# Mutating a nanobody against an Enterococcus DUF6171 family protein

The target is a DUF6171 family protein from Enterococcus: MGCVRCEQQQAAQAVDVEQLIMEQLALEPMIVSAEIRQQRMNCCESCSMRVNDTCTGCGCYYKFRASLPSKRCPIGNW

The starting nanobody, numbered sequentially along its chain, is: QVQLVESGGGSVQAGGSLRLSCVASGDTSGIRLMGWFRQAPGKEREGVAALFPKIGLTYYADSVKGRFTVSLDNAKNTVYLQMNSLKPEDTALYYCAAVKKGDSRGDLFSLFTYWGQGTQVTVSA

All structures here are predicted, and each effect comes from comparing modelled interfaces, not from measurement.

## The binder loops along the target helix

If the binder undergoes R to I at position 32, L to M at 57 and L to Y at 108, its complex is predicted to form far less readily. In the starting design, our first incumbent, R32 in CDR1 hydrogen bonds to the backbone of target L25, A26 and E28. L57 in CDR2 rests against target M22, and L108 in CDR3 against target Q19, M22 and E23. Isoleucine cannot make arginine's side-chain bonds, but the candidate has no reliable pose to show which mutation matters.

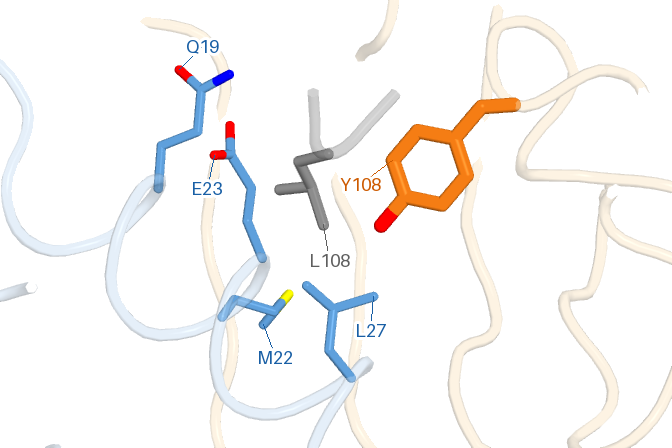
L to Y at 108 on the earlier pose, with the old side chain gray, the new one orange and target Q19, M22, E23 and L27 blue. In every panel, a dashed line is a polar contact in that particular model; a bond that most other predictions lack is treated as absent in the text.

So, F to V at position 52, D to E at 107 and L to R at 108 versus the incumbent: the candidate is predicted to bind far more weakly. Binder F52 lies against target L25 and I31, while D107 sits near the like-charged target E23. Glutamate keeps that charge, valine shrinks a hydrophobic contact, and arginine puts a charge beside target M22. Any could contribute, and the model settles on no arrangement.

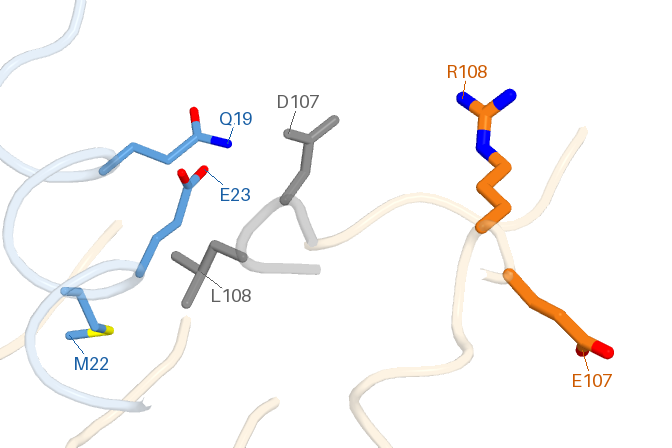
L to R at 108 and D to E at 107 on the earlier pose, near target Q19, M22 and E23.

Combining L to F at position 33 with Y to E at 59 is a strongly affinity-reducing change in the prediction. Binder L33 touches target M22 and A26. Y59 lies along target D16, E18, Q19 and M22, hydrogen bonding to D16 and Q19. Glutamate would trade that broad ring for a negative charge beside acidic residues, a plausible penalty, though the candidate cannot be placed well enough to check.

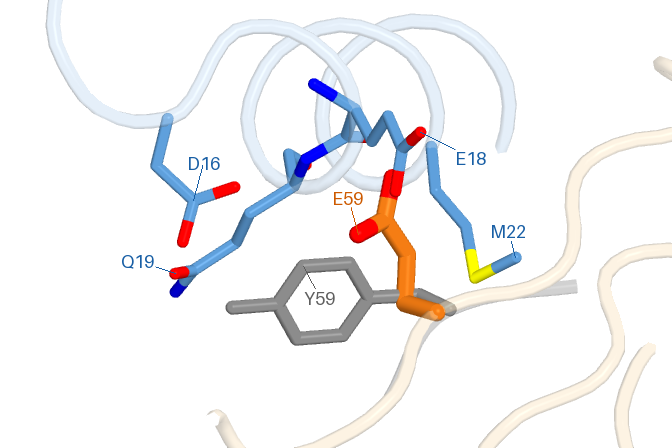
Y to E at 59 on the earlier pose, with target D16, E18, Q19 and M22.

## CDR2 and the surface around target I31

In simulations, the candidate with F to L at position 52, I to P at 55 and D to E at 107 binds far less favorably than the incumbent. Binder F52 and I55 both meet target I31, and I55 also reaches target R37. Proline might reshape the loop while leucine alters the neighboring packing, but no dependable complex emerges.

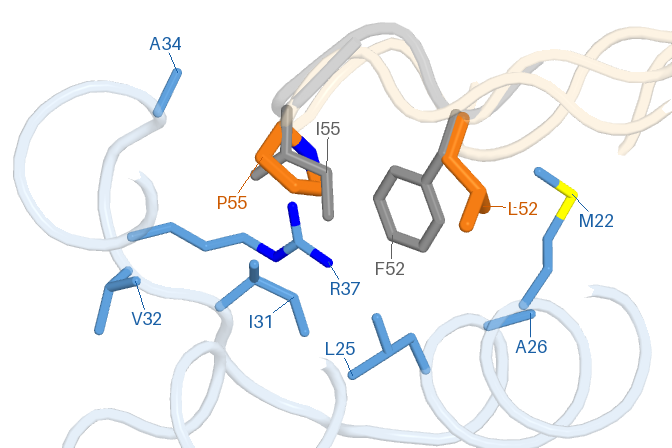
F to L at 52 and I to P at 55 on the earlier pose, near target L25, I31 and R37.

If the binder undergoes I to L at position 55 alone, its complex is expected to form more readily. Leucine keeps the contacts with target I31 and R37 and adds one with A34. It has the same size as isoleucine but branches farther from the backbone, which probably suits this nonpolar patch. This candidate becomes the incumbent, and L55 carries forward.

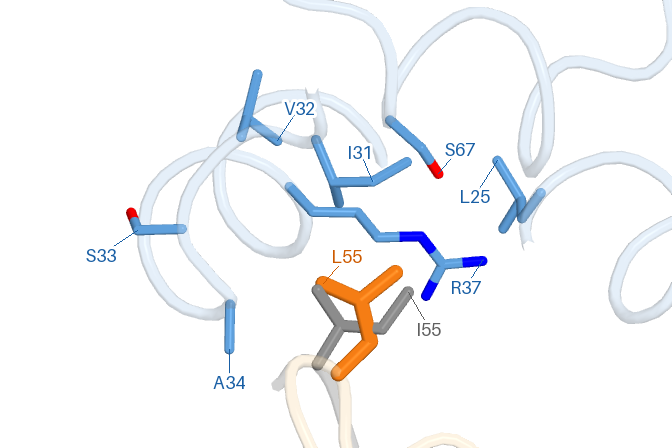
I to L at 55, with target I31, A34 and R37.

## CDR3 opposite target E23

Take L to F at position 33, D to M at 107 and L to M at 108 versus the incumbent: predicted binding is far weaker. Methionine removes the like charge near target E23, but the same candidate changes both leucines that touch target M22. With no convincing pose, any benefit of losing the charge stays hidden.

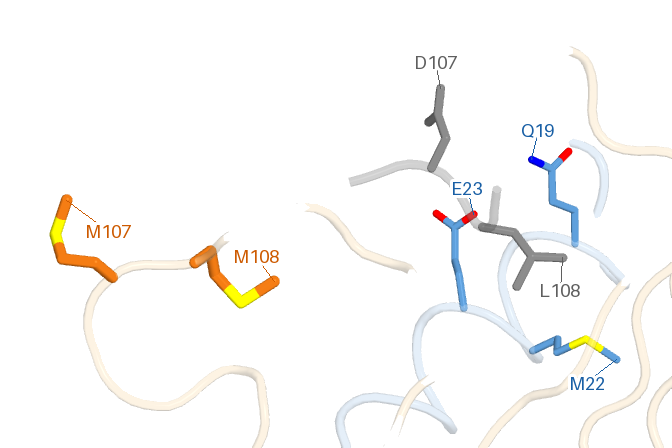
L to M at 108 and D to M at 107 on the earlier pose, beside target Q19, M22 and E23.

The set of L to V at position 33, K to Y at 54 and L to F at 108 is computed to reduce affinity sharply. Binder K54 touches target I31, and the leucines sit against the target helix. Valine shortens one contact while rings enlarge the others, so poor fit is conceivable, but the placement is too uncertain to say.

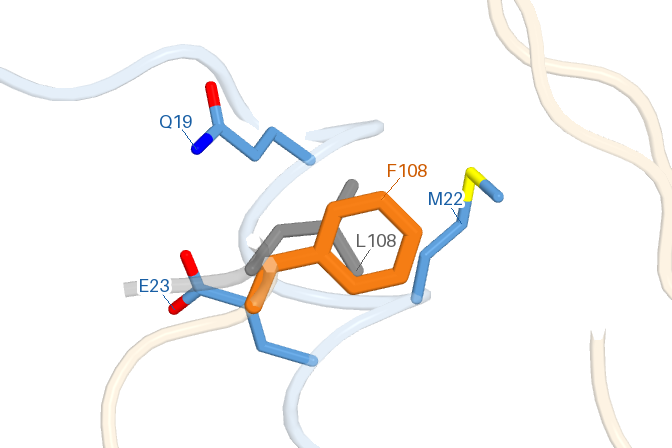
L to F at 108, with target Q19, M22 and E23.

Modelled with D to L at position 107 and L to Y at 108, the binder engages far less favorably than the incumbent. Besides its side-chain packing, L108 hydrogen bonds to target E23 through its backbone. A bulkier ring could disturb both interactions, although the unresolved pose leaves L107 a suspect too.

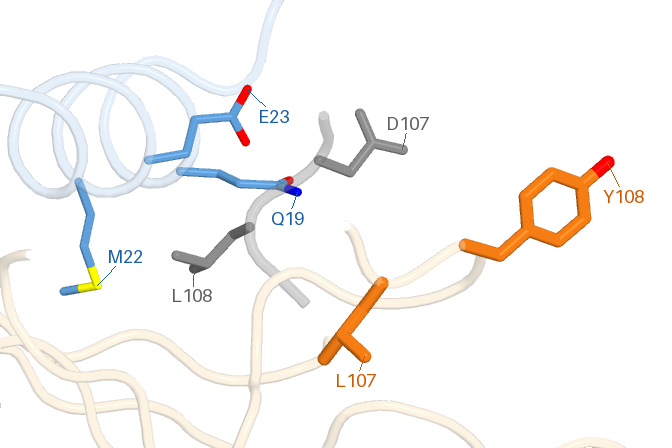
L to Y at 108 and D to L at 107 on the earlier pose, near target Q19, M22 and E23.

## The helix end and the adjoining target loop

If the binder undergoes R to S at position 32 and K to E at 54, the complex is predicted to form less readily. In the incumbent, R32 bonds to the backbone of target L25 and E28, and K54 leans on target I31. Serine is probably too short to replace arginine's bonds. The model finds no trustworthy pose, and this pair cannot tell us what E54 does alone.

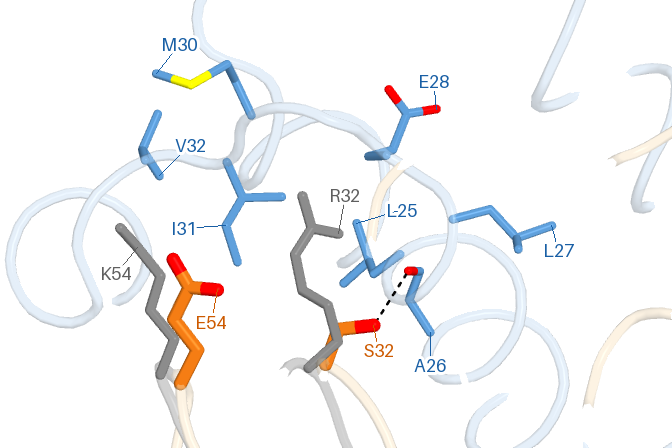
R to S at 32 and K to E at 54, near target L25, E28 and I31.

Now F to Y at position 52 and L to Y at 108 versus the incumbent: the candidate binds more weakly in the model. It also docks differently. Binder residue 52 leaves target M22, L25 and I31 for L20 and E23, hydrogen bonding to E23. Y108 takes over the vacated hydrophobic patch and gives up L108's backbone bond. A new hydrogen bond need not be a gain when the whole interface rearranges.

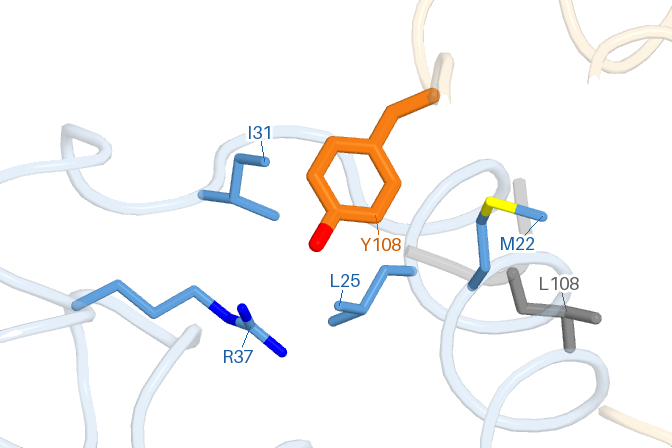
L to Y at 108, with the old binder laid onto the new pose, near target M22, L25, I31 and R37.

Pairing K to G at position 54 with R to Q at 105 is predicted to be a strongly affinity-reducing change. Binder K54 touches target I31, and R105 touches target L27. Long charged side chains can pack through their carbon stems, which glycine removes and glutamine shortens. That explanation remains a guess, since the docking is unreliable.

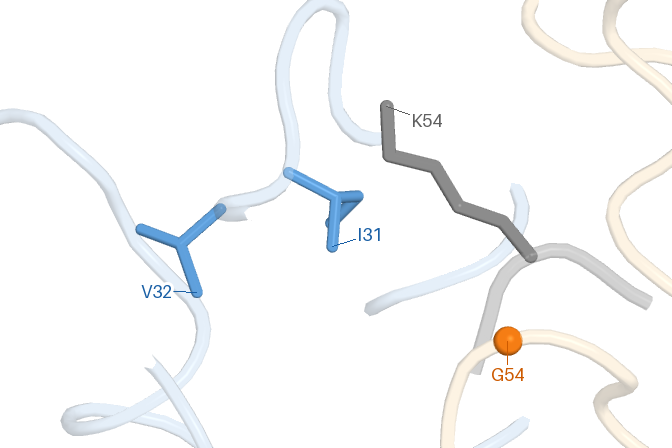
K to G at 54, with target I31 and V32.

## Around target M22 and P29

In simulations, the candidate with A to I at position 50, Y to N at 59 and D to K at 107 binds far less favorably. Binder A50 only grazes target M22, and asparagine cannot cover the helix as Y59 does. Lysine could in principle attract target E23, but no credible pose shows such a pairing.

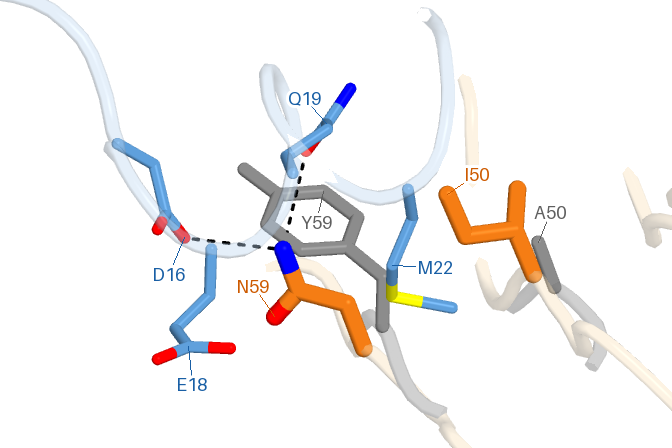
Y to N at 59 and A to I at 50, with target D16, E18, Q19 and M22.

If the binder undergoes F to I at position 52, K to P at 101 and D to T at 107, its complex is expected to form more readily. I52 keeps target M22 and L25 but releases I31, which binder R32 now touches. K101 had no steady contact in the incumbent, and P101 just brushes target A26, E28 and P29. T107 removes the like charge near target E23.

Elsewhere, binder G102 gains a backbone-to-backbone hydrogen bond with target A26, and L57 moves from target R37 to M22. Binder L33 loses target M22, and L55 loses A34. Repacking and charge relief could both help, but neither is isolated. All three mutations enter the new incumbent.

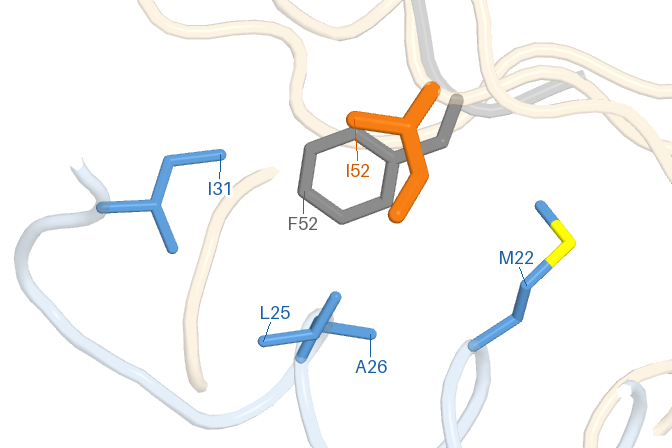
F to I at 52, with target M22, L25, A26 and I31.

So, P to K at position 101 versus the incumbent: they are predicted to bind about the same. Lysine rests against target P29 and hydrogen bonds to its backbone, yet these contacts bring no clear gain. Proline therefore seems unnecessary for the preceding improvement, which points to I52, T107 or both. The incumbent keeps P101.

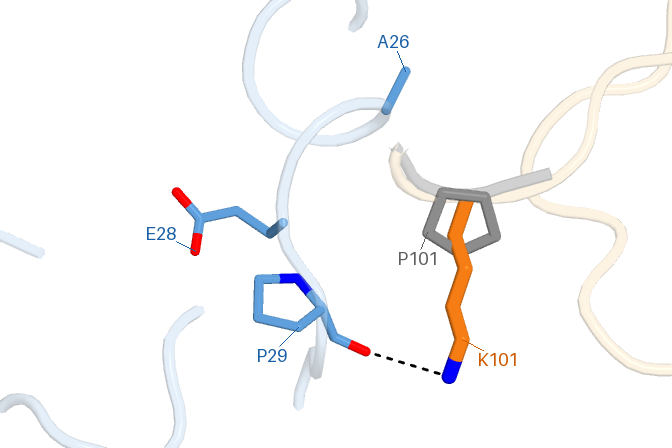
P to K at 101, with target A26, E28 and P29.

Together, Y to F at position 59 and G to F at 102 are computed to lower affinity greatly. F59 lacks the hydroxyl available for bonding to target D16 and Q19. F102 adds a ring where the binder backbone approaches target A26 closely enough to hydrogen bond. Either could be costly, and the model offers no firm pose to separate them.

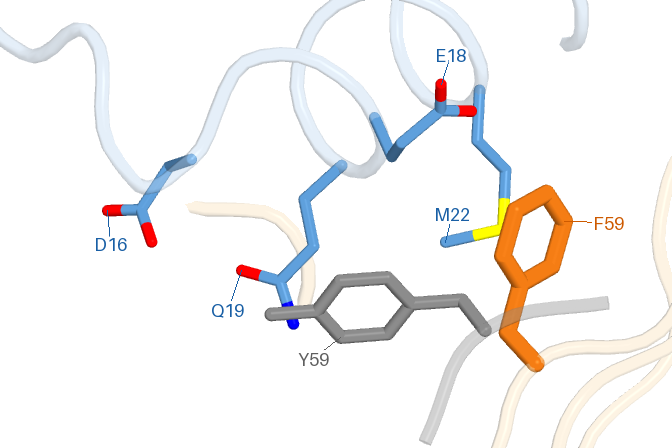
Y to F at 59, with target D16, E18, Q19 and M22.

With only L to P at position 108, the binder is modelled to bind less favorably than the incumbent. Proline has no backbone NH to donate to target E23, and it keeps none of leucine's steady contacts. Binder G102 also loses its bond to target A26. New contacts from binder L33 to target M22 and from L111 to target L27 evidently do not compensate. This isolated mutation supports a real role for L108 in the model.

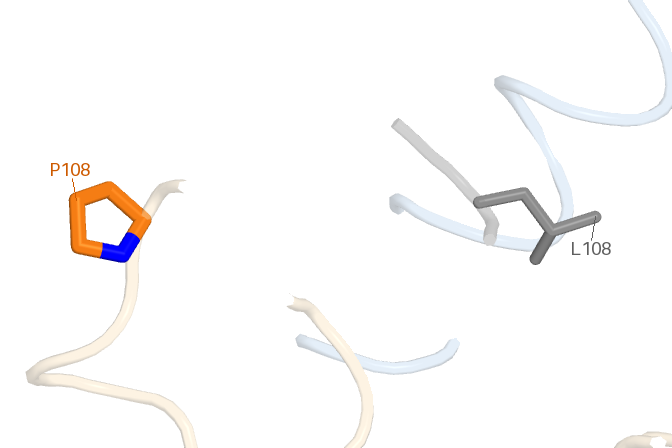
L to P at 108, with the old binder laid onto the new pose and no target residue close enough to draw.

## The contacts flanking target I31

If the binder undergoes K to E at position 54 and P to K at 101, the complex is predicted to form more readily. E54 still touches target I31 but loses the bond K54 makes to its backbone in the incumbent. K101 again engages target P29, while binder L33 loses target A26.

Since K101 alone was neutral, E54 appears to supply the gain, at least alongside K101, though its contacts do not explain why. This also casts suspicion on S32 in the earlier pairing with E54. The new incumbent carries E54 and K101.

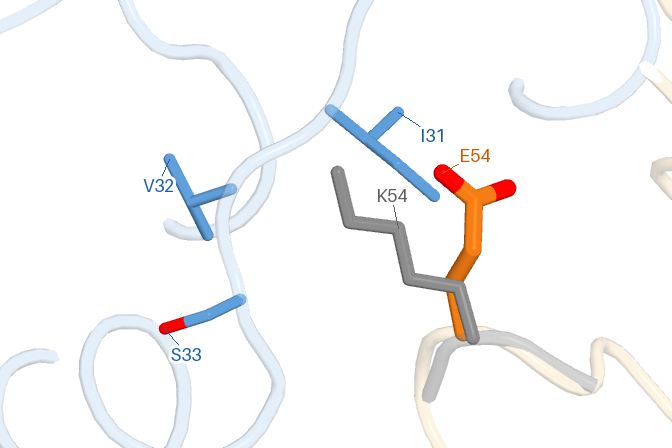
K to E at 54, with target I31, V32 and S33.

Compare L to Y at position 55, R to S at 105 and L to I at 108 with the incumbent: the candidate is expected to bind far more weakly. Tyrosine may crowd target I31 and R37, serine may fall short of target L27, and isoleucine changes the branching against the helix. No well-defined complex distinguishes these possibilities.

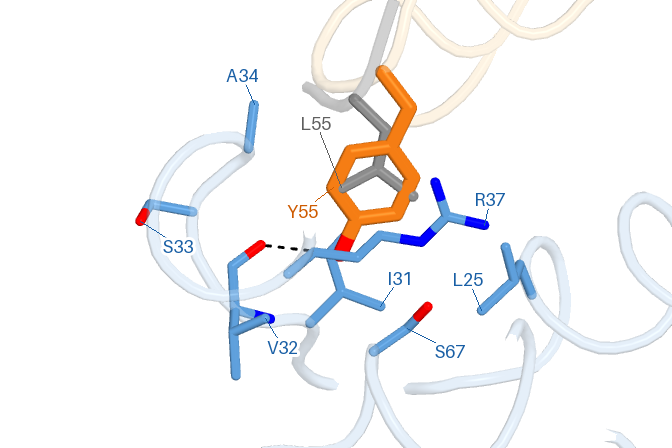
L to Y at 55, with target I31, A34 and R37.

The combination of R to A at position 32, L to F at 57 and T to D at 107 strongly reduces predicted affinity. Alanine cannot reproduce R32's bonds to the backbone of target L25 and E28. Phenylalanine enlarges the contact with target M22, and aspartate restores a negative charge near target E23. The pose is again uncertain, so no single mutation can be blamed.

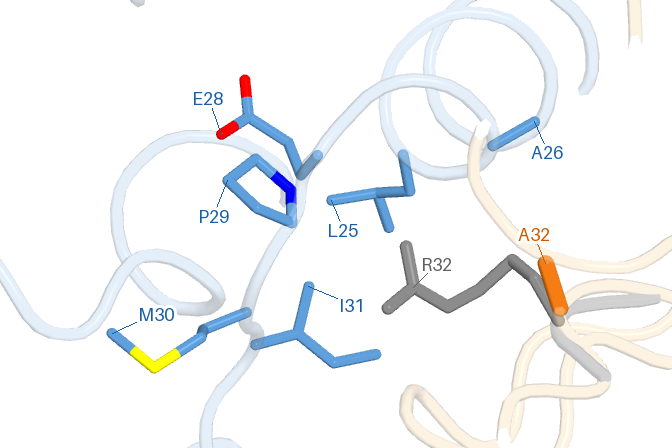
R to A at 32 on the earlier pose, near target L25, A26, E28 and I31.

## What this target wants from a binder

The best design is: QVQLVESGGGSVQAGGSLRLSCVASGDTSGIRLMGWFRQAPGKEREGVAALIPELGLTYYADSVKGRFTVSLDNAKNTVYLQMNSLKPEDTALYYCAAVKKGDSRGTLFSLFTYWGQGTQVTVSA

It differs from the start by F to I at position 52, K to E at 54, I to L at 55 and D to T at 107. Its predicted binding is far better than the starting design's, and its modelled interface is moderately confident.

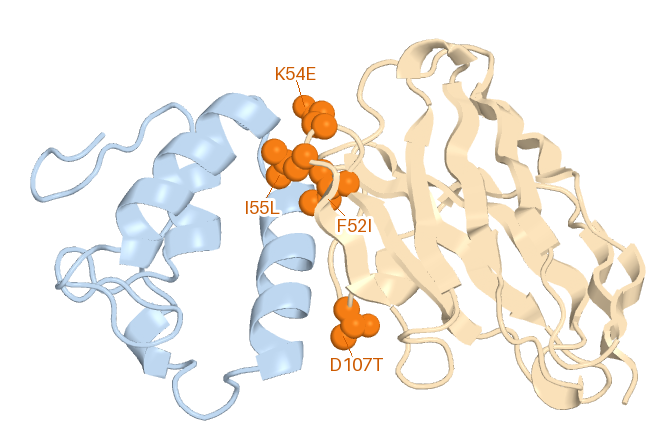
The whole final complex, with the target pale blue, the binder pale orange and the side chains that differ from the start as orange spheres.

The predictions favor medium-sized aliphatic side chains against the target's hydrophobic surface. Binder I52, L57 and L108 gather around target M22, while L55 meets target I31 and R37. Leucine at 55 and 108 has the most direct support, from single mutations.

They also favor keeping the hydrogen bonds around that surface. Binder R32 and K101 reach the target backbone, Y59 offers a ring and a hydroxyl to target Q19, and the backbones of G102 and L108 bond to target A26 and E23. Position 101 tolerates proline as well as lysine. Glutamate is preferred at 54 for unclear reasons, and small, neutral threonine at 107 appears to suit the spot near target E23.

The predictions argue against proline at 108 and, more tentatively, against shortening R32 or R105, replacing Y59, putting an acid at 107, or adding rings at 33, 55, 57, 102 or 108. Those latter warnings come from combined mutations, so they describe unfavorable candidates more securely than individual residues.